# Reshaping a minibinder for an FHA domain-containing protein

The target was an FHA domain-containing protein from Lachnospiraceae, possibly just one domain of it.

Target sequence: MEKNLNEWRCRAEVEIPPRKQSGFQEEILIREEILPLNKKNHWTGKAYVIRMRTDEKMEVKKSPFIIGKSADVDYTIQGNPAISRRHAYIAEENGIYFLKDLNSLNHTFVDGKSIQSQEKLEDGKFFYLADEKFQFRID

Starting minibinder: QLSFSTREAIKRYEARRRGLDPEKYKEAIKEAARELLELFGGEPPFEFIYNQLVRYYKELRAAAQ

The two are predicted to dock like this:
Amino acid sequence: MEKNLNEWRCRAEVEIPPRKQSGFQEEILIREEILPLNKKNHWTGKAYVIRMRTDEKMEVKKSPFIIGKSADVDYTIQGNPAISRRHAYIAEENGIYFLKDLNSLNHTFVDGKSIQSQEKLEDGKFFYLADEKFQFRID
Amino acid sequence: QLSFSTREAIKRYEARRRGLDPEKYKEAIKEAARELLELFGGEPPFEFIYNQLVRYYKELRAAAQ
């Protein structure tokens, strides 16, 4: 047990080799700087909700973006009777996304707790409407 | 198919606490919810399971009247 205490460090040590840089390293740096700059300049950062049970991916195109069982919300969830007609919504303000419950019968959960007001959503965050698991993504 | 379900867990628990009043027995219902959560592998959320148990016992009490 104890003899494995530092093994993960030895495995996880990954640093750019400082040496082999000469001319090669300089060219790599130039190319990497160019590539990152180009990517940043055209990043659009679209937001999505993924229903984990089905892998269905839905783009968040509105604020508020309403999720529920009703046919007239922005993302209709079929096949789960525990979800309310208008269950929760995702809203965007100044590039920041929030999750709010619409006084649902079975609540909305983040990190195992029902949300009381609002919860900030970041890329990769999981949440539940009732017992249905979702993931928020920014691509 | 899951051999153990919320309904089955409630039946087992109810055999010992028939007509349970959720407001009087909150800790016992919480313990049942923890057991169900473990049996389900850690999902769905604990509070969801707890709320379902509370509703079930309320329905049983109402039907017994």

All structures and binding outcomes described here were predicted by a model, and none was measured in the lab.

## The loop before helix 3, and the helix itself

The first variant combined E43R and R55A, and it was predicted to bind more weakly than the starting design. It reversed a charge in the binder's loop and removed a positive one from helix 3. The model placed neither design reliably on the target, so contacts could not explain the difference.

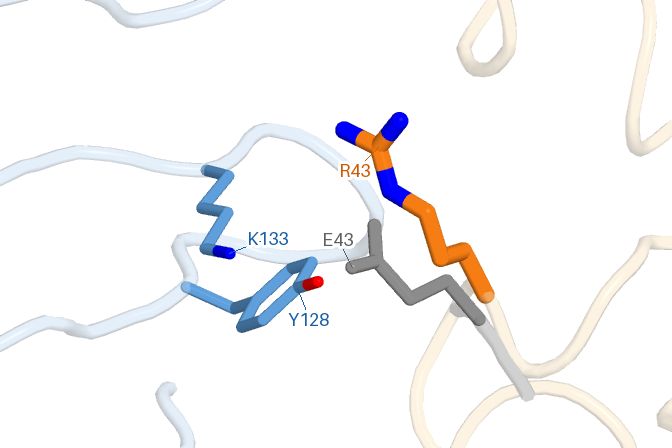
E43R is shown near target Tyr128 and Lys133, with the old side chain in gray, the new one in orange and target residues in blue. In every panel, a dashed line is a polar contact in that particular model; the discussion ignores those that don't recur across predictions.

With E43K, P45G, E47Q and N51D, computed binding also went down. These replacements rearranged charges and traded a rigid loop proline for flexible glycine, but the pose stayed uncertain. The starting design remained the template, the best design so far and the basis for the next variant.

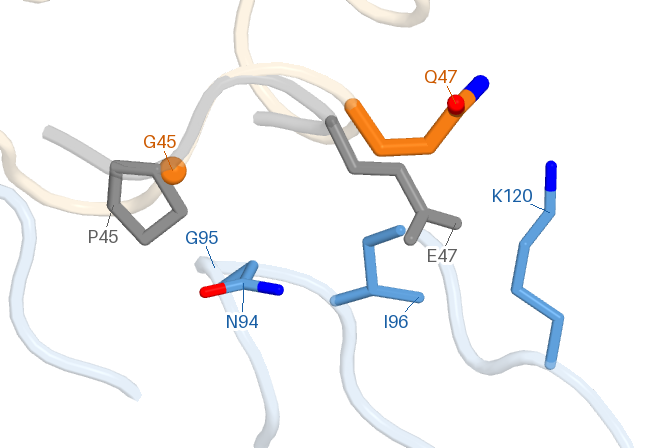
E47Q and P45G appear with target Asn94, Gly95, Ile96 and Lys120, the old binder overlaid on the new pose.

P44T with F48T was expected to reduce affinity. Small, polar threonines took the place of a loop proline and an aromatic ring on helix 3, again without a dependable pose to interpret.

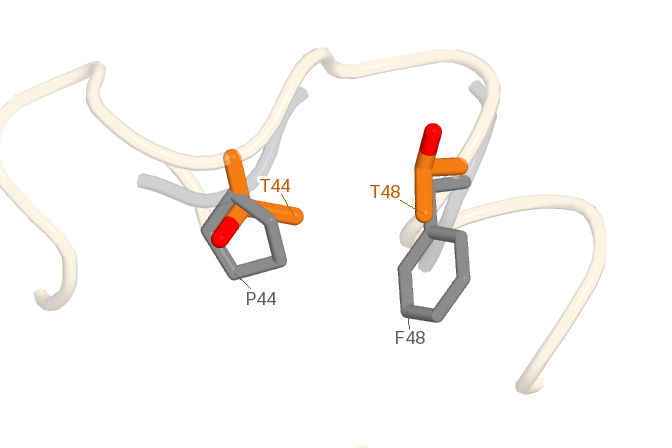
F48T and P44T are shown, with no target residue near enough to draw.

The combination of P44V, P45I, F48M and R55T was less likely to bind, by the model. The binder stayed hydrophobic at 44, 45 and 48 while losing the rings there. Its placement was still unresolved, leaving the cause open.

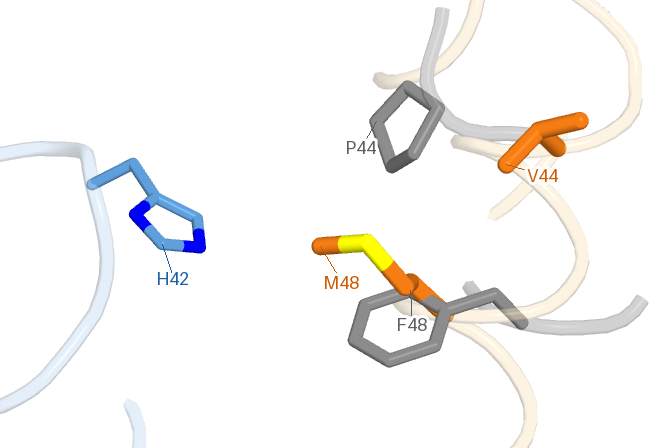
F48M and P44V appear with target His42, the old binder overlaid on the new pose.

## Helix 1 and the end of helix 3

Next came E8H, K11I, Y13R and K58R, and predicted affinity increased greatly. The binder now took up a well-defined pose, in which its His8 rested against target Pro81 and hydrogen-bonded to target Asp131. Its Ile11, Arg13 and Arg58 made no consistent contact with the target.

Plausibly, the old Glu8 was repelled by Asp131, whereas histidine offered a hydrogen bond donor and a flat ring to lay against proline. The replacements arrived together, however, and the other three may have contributed through the binder's fold. This variant became the template, carrying all four forward.

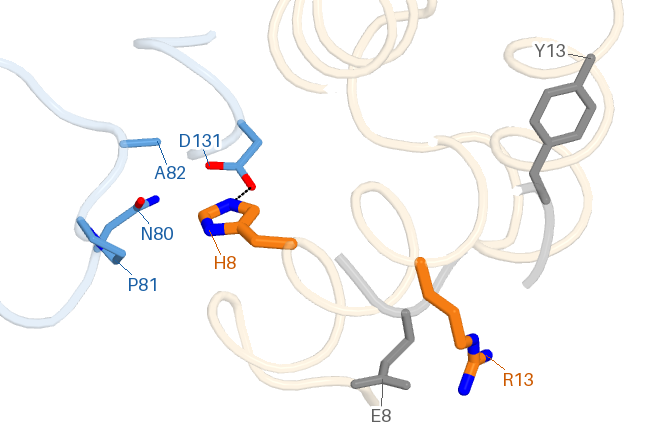
E8H and Y13R appear with target Asn80, Pro81, Ala82 and Asp131, the old binder overlaid on the new pose.

## Facing target Tyr128, Asp131 and Ser114

E43I alone sent computed binding sharply down. In the template, binder Glu43 leaned on target Tyr128, hydrogen-bonded to it and formed a salt bridge with target Lys133. Isoleucine can pack but cannot make either polar interaction, which probably explains why the model no longer settled on a pose.

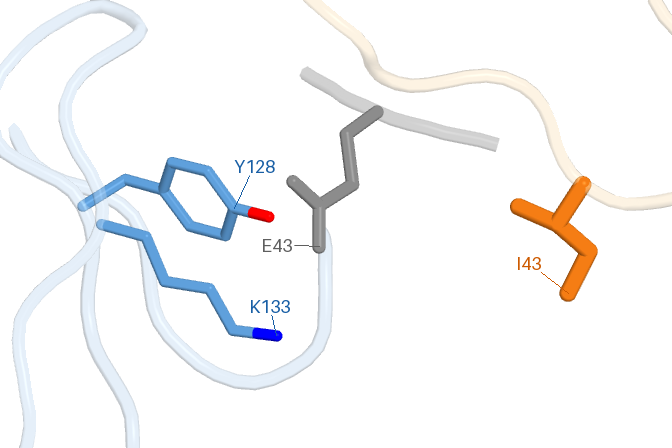
E43I is overlaid on the template's pose beside target Tyr128 and Lys133.

A variant carrying F4E, R7K, P44A and E47A was predicted to bind far more weakly, and it lost the defined pose. Binder Phe4 had nestled among target Arg53, Asn80, Asp131 and Glu132, so a glutamate there would face acidic neighbors. Binder Arg7 had formed a salt bridge with Asp131, and binder Pro44 had touched the same residue. Binder Glu47 had lain against target Phe109 while hydrogen-bonding to target Ser114. Any of these changes could have mattered.

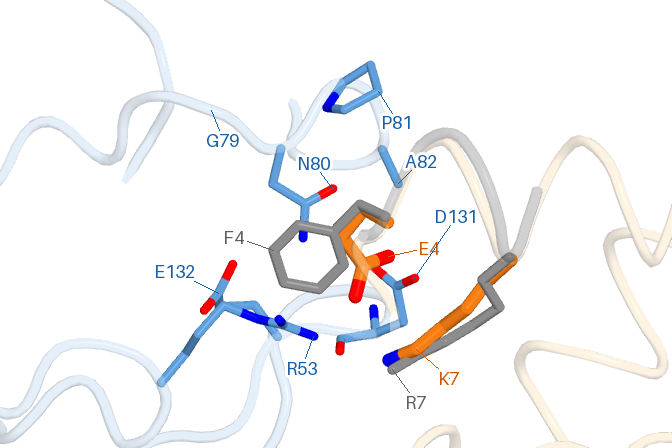
F4E and R7K are overlaid on the template's pose near target Arg53, Asn80, Asp131 and Glu132.

On its own, E47M was expected to reduce affinity severely. Binder Glu47 had hydrogen-bonded to both the backbone and the side chain of target Ser114. Methionine is long enough that it might have kept the contact with target Phe109, but it is a poor hydrogen bond acceptor. The pose became uncertain, suggesting that packing was not enough here.

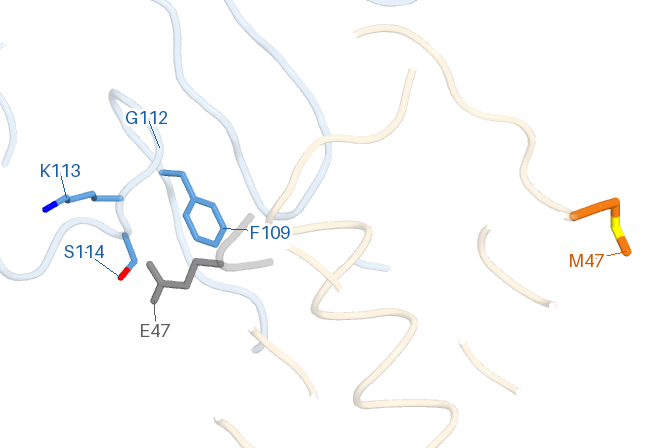
E47M is overlaid on the template's pose beside target Phe109, Gly112, Lys113 and Ser114.

When E43R was tried by itself, predicted affinity decreased steeply and no clear pose remained. Arginine would put a positive charge next to target Lys133, where the binder's glutamate had supplied a negative one. Together with E43I, this pointed to a need for the acidic group, since neither a hydrophobic nor a basic side chain could stand in for it.

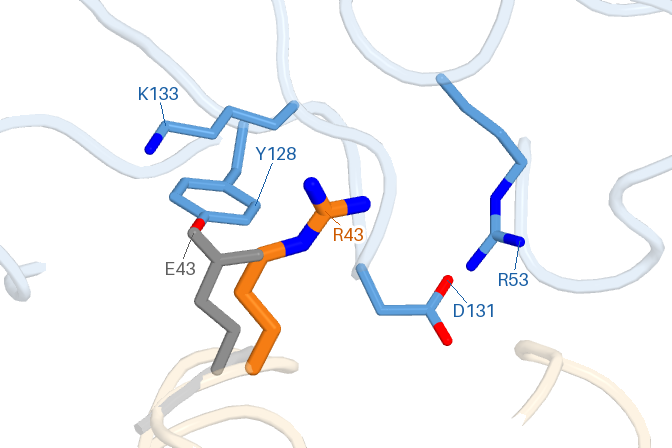
E43R is overlaid on the template's pose near target Arg53, Tyr128, Asp131 and Lys133.

Pairing I10L with E47M made the design much less likely to bind, by the model. Binder Ile10 had no lasting contact with the target, while methionine again removed the carboxylate that engaged target Ser114. E47M had already unsettled the pose by itself, so the same result here said little about I10L.

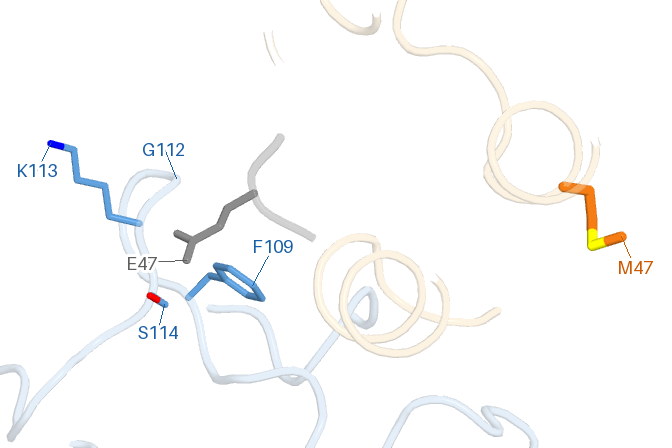
E47M from this pair is overlaid on the template's pose near target Phe109 and Ser114.

E47A with Q52K brought another large drop in computed binding, and the binder could not be placed reliably. Alanine cannot reproduce Glu47's hydrogen bonds to target Ser114, and lysine replaced binder Gln52, which had hydrogen-bonded to target Asn106. This variant did not separate the two effects.

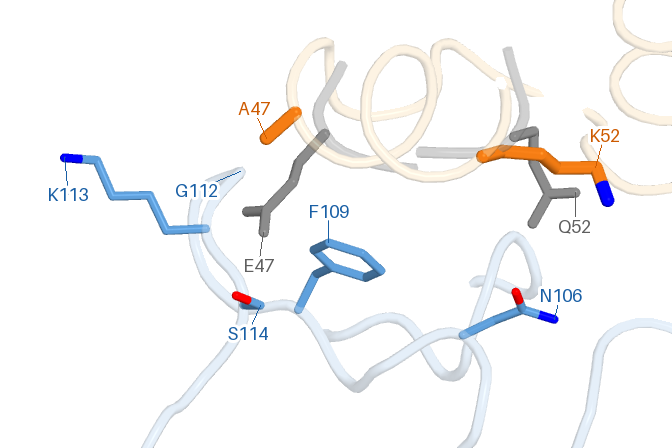
E47A and Q52K are overlaid on the template's pose near target Asn106, Phe109 and Ser114.

## Facing target Arg53 and Phe109

The variant with Q1K and P45R was predicted to bind much more weakly. Binder Gln1 had only grazed target Arg53, but binder Pro45 had sat against target Phe109 and Tyr128. Proline suits aromatic faces and also stiffens a loop. Exchanging it for a long, charged arginine seemed the likelier reason the pose was lost, although a lysine near Arg53 could have added repulsion.

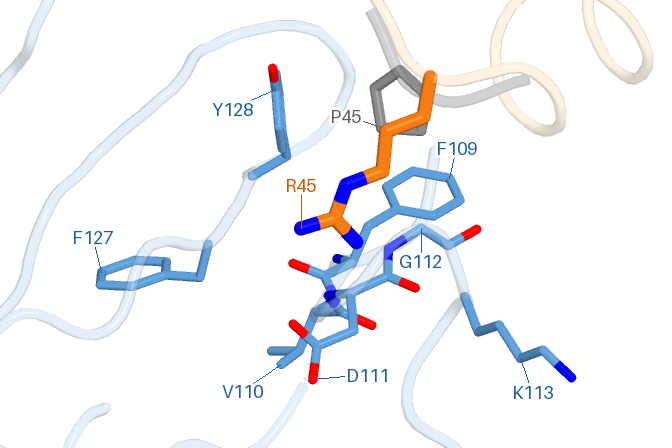
P45R is overlaid on the template's pose among target residues including Phe109 and Tyr128.

After L2V, F4L, E47P and F48M, predicted affinity fell a long way and the pose was again unclear. Binder Leu2 had hydrogen-bonded to target Arg53 through its backbone, which valine could in principle also do. Binder Phe48 had been surrounded by target Ala82, Asn106, Phe109, Ala130 and Asp131. Leucine and methionine may have filled the two phenylalanine sites poorly, but the loss of Glu47 could have been enough alone.

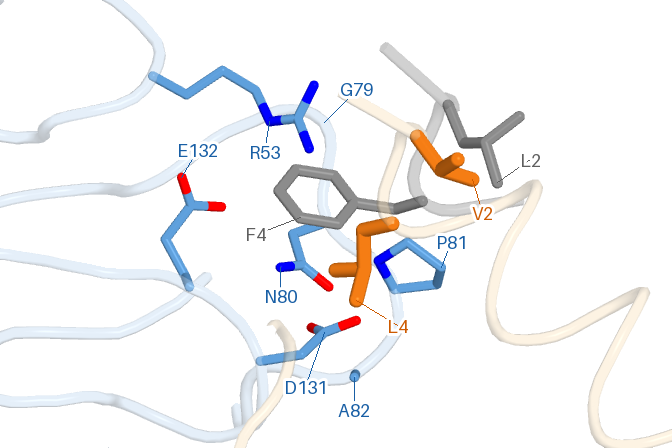
F4L and L2V are overlaid on the template's pose near target Arg53, Asn80, Asp131 and Glu132.

F4W, E43K, P44E and F48Y together were expected to reduce affinity greatly. Binder positions 4 and 48 stayed aromatic, though larger and more polar. Meanwhile, Lys43 would face target Lys133 and Glu44 would lie by target Asp131. Those like-charge pairings could account for the loss of a clear pose, so tolerance for the bigger rings remained unknown.

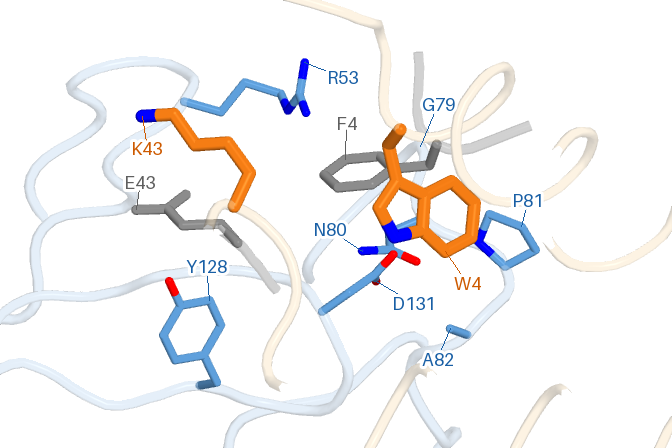
F4W and E43K are overlaid on the template's pose near target Arg53, Asn80, Tyr128 and Asp131.

With E47A as the only replacement, computed binding dropped steeply, and the model could not settle the binder in place. The earlier loss therefore had not required Q52K. Both short alanine and long methionine had now fared badly at binder position 47, supporting the inference that the hydrogen bonds to target Ser114 were what counted.

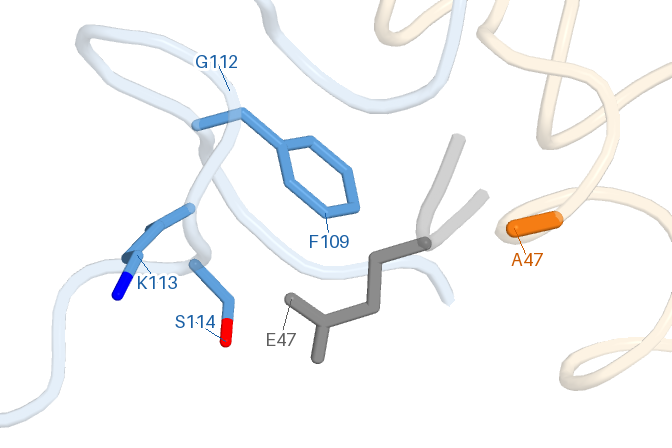
E47A is overlaid on the template's pose beside target Phe109, Gly112, Lys113 and Ser114.

## Along helices 1 and 3 and the adjoining loop

S5A was predicted to bind more tightly. Neither serine nor alanine at this binder position kept a contact with the target, although the pose shifted. Alanine favors helices more than serine does and may have steadied helix 1 beside Phe4, but the contacts offered no direct explanation. The variant became the new template.

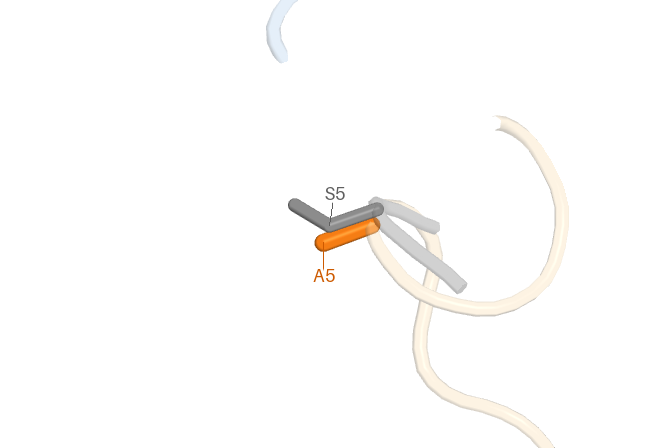
S5A is shown, with no target residue close enough to include.

Adding I10L and Y57H increased predicted affinity further. Neither binder position consistently touched the target before or after, yet binder Pro44 gained a packing contact with target Tyr128. A small adjustment within the binder may have repositioned the loop, though neither replacement could be credited individually. Both were carried into the template.

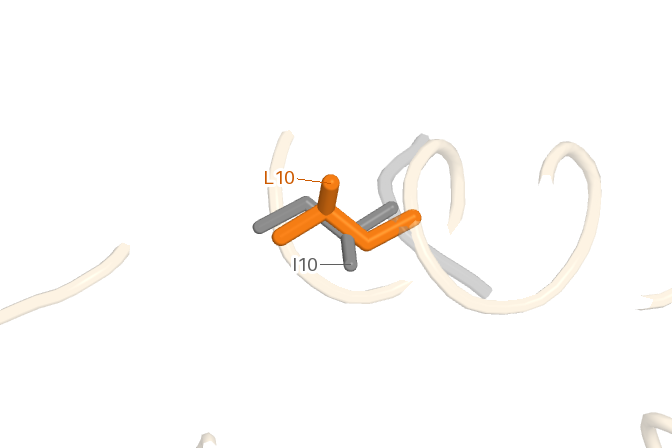
I10L is shown, with no target residue within drawing range.

Against this template, F4V, R7Q, H8V and F48I left the design far less likely to bind, by the model, and without a clear pose. Binder Arg7 had held target Asp131 by a salt bridge and a hydrogen bond to its backbone, and binder His8 had hydrogen-bonded to it too. Glutamine lacks arginine's charge, and valine lacks histidine's donor. Both phenylalanines also gave way to smaller, branched side chains, so polar pairing and packing probably suffered together.

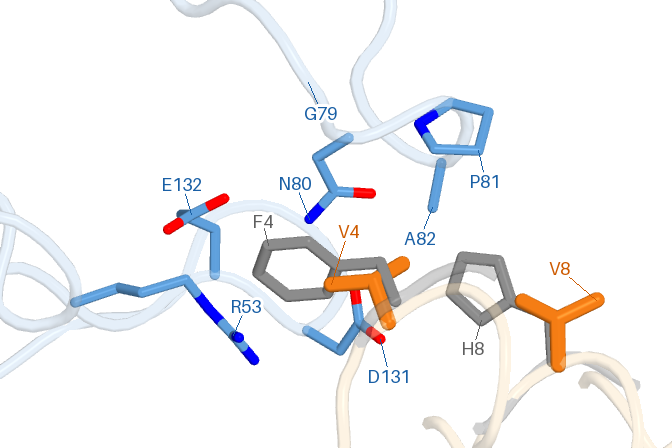
F4V and H8V are overlaid on the template's pose near target Arg53, Asn80, Pro81, Asp131 and Glu132.

For F4R with P44Y, computed binding went down heavily and the placement became unreliable. Arginine would bring a positive charge toward target Arg53, where binder Phe4 had packed. Tyrosine would add bulk and loosen the backbone where binder Pro44 had fitted against target Tyr128 and Asp131. Either change could have been responsible.

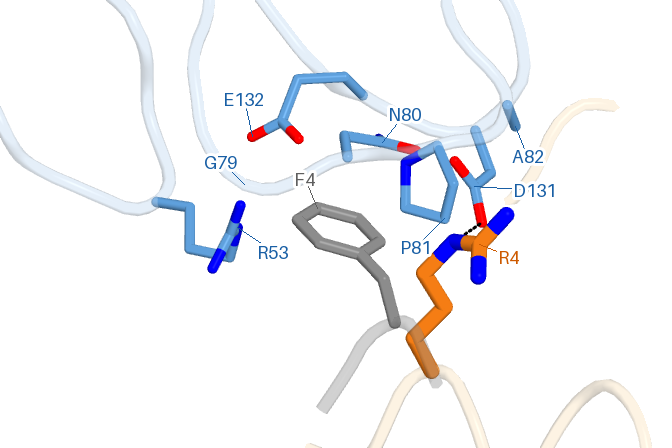
F4R is shown with nearby target residues including Arg53, Asn80, Asp131 and Glu132.

## The whole interface

The best design overall carried S5A, E8H, I10L, K11I, Y13R, Y57H and K58R. It was predicted to bind far more tightly than the starting design, with a confidently modelled interface.

Final sequence: QLSFATRHALIRREARRRGLDPEKYKEAIKEAARELLELFGGEPPFEFIYNQLVRYHRELRAAAQ

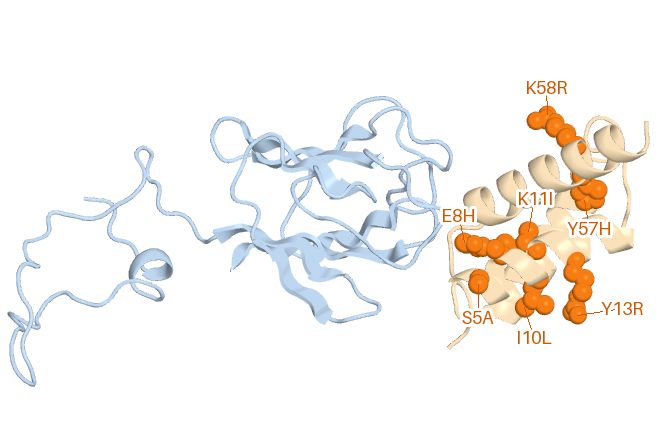
The final complex is shown with the target in pale blue, the binder in pale orange and the side chains that differ from the start as orange spheres.

The predictions favored a binder that surrounded target Asp131. Binder Arg7 supplied a positive charge and His8 a hydrogen-bonding ring, while Phe4 and Phe48 packed against that residue and its neighbors. Compact prolines at binder positions 44 and 45 met the target's aromatic patch of Tyr128 and Phe109, and the backbone of binder Leu2 engaged target Arg53. These positions were only changed in combinations, so their individual preferences remained inferences.

The clearest evidence was for glutamate at binder positions 43 and 47, the first pairing with target Tyr128 and Lys133 and the second with target Ser114. Every single replacement tried at either greatly lowered predicted affinity. The predictions argued for keeping both acids and, less directly, against shrinking the phenylalanines or placing a negative charge beside Asp131. They also favored some changes outside the direct contacts, most clearly a helix-friendly alanine at binder position 5.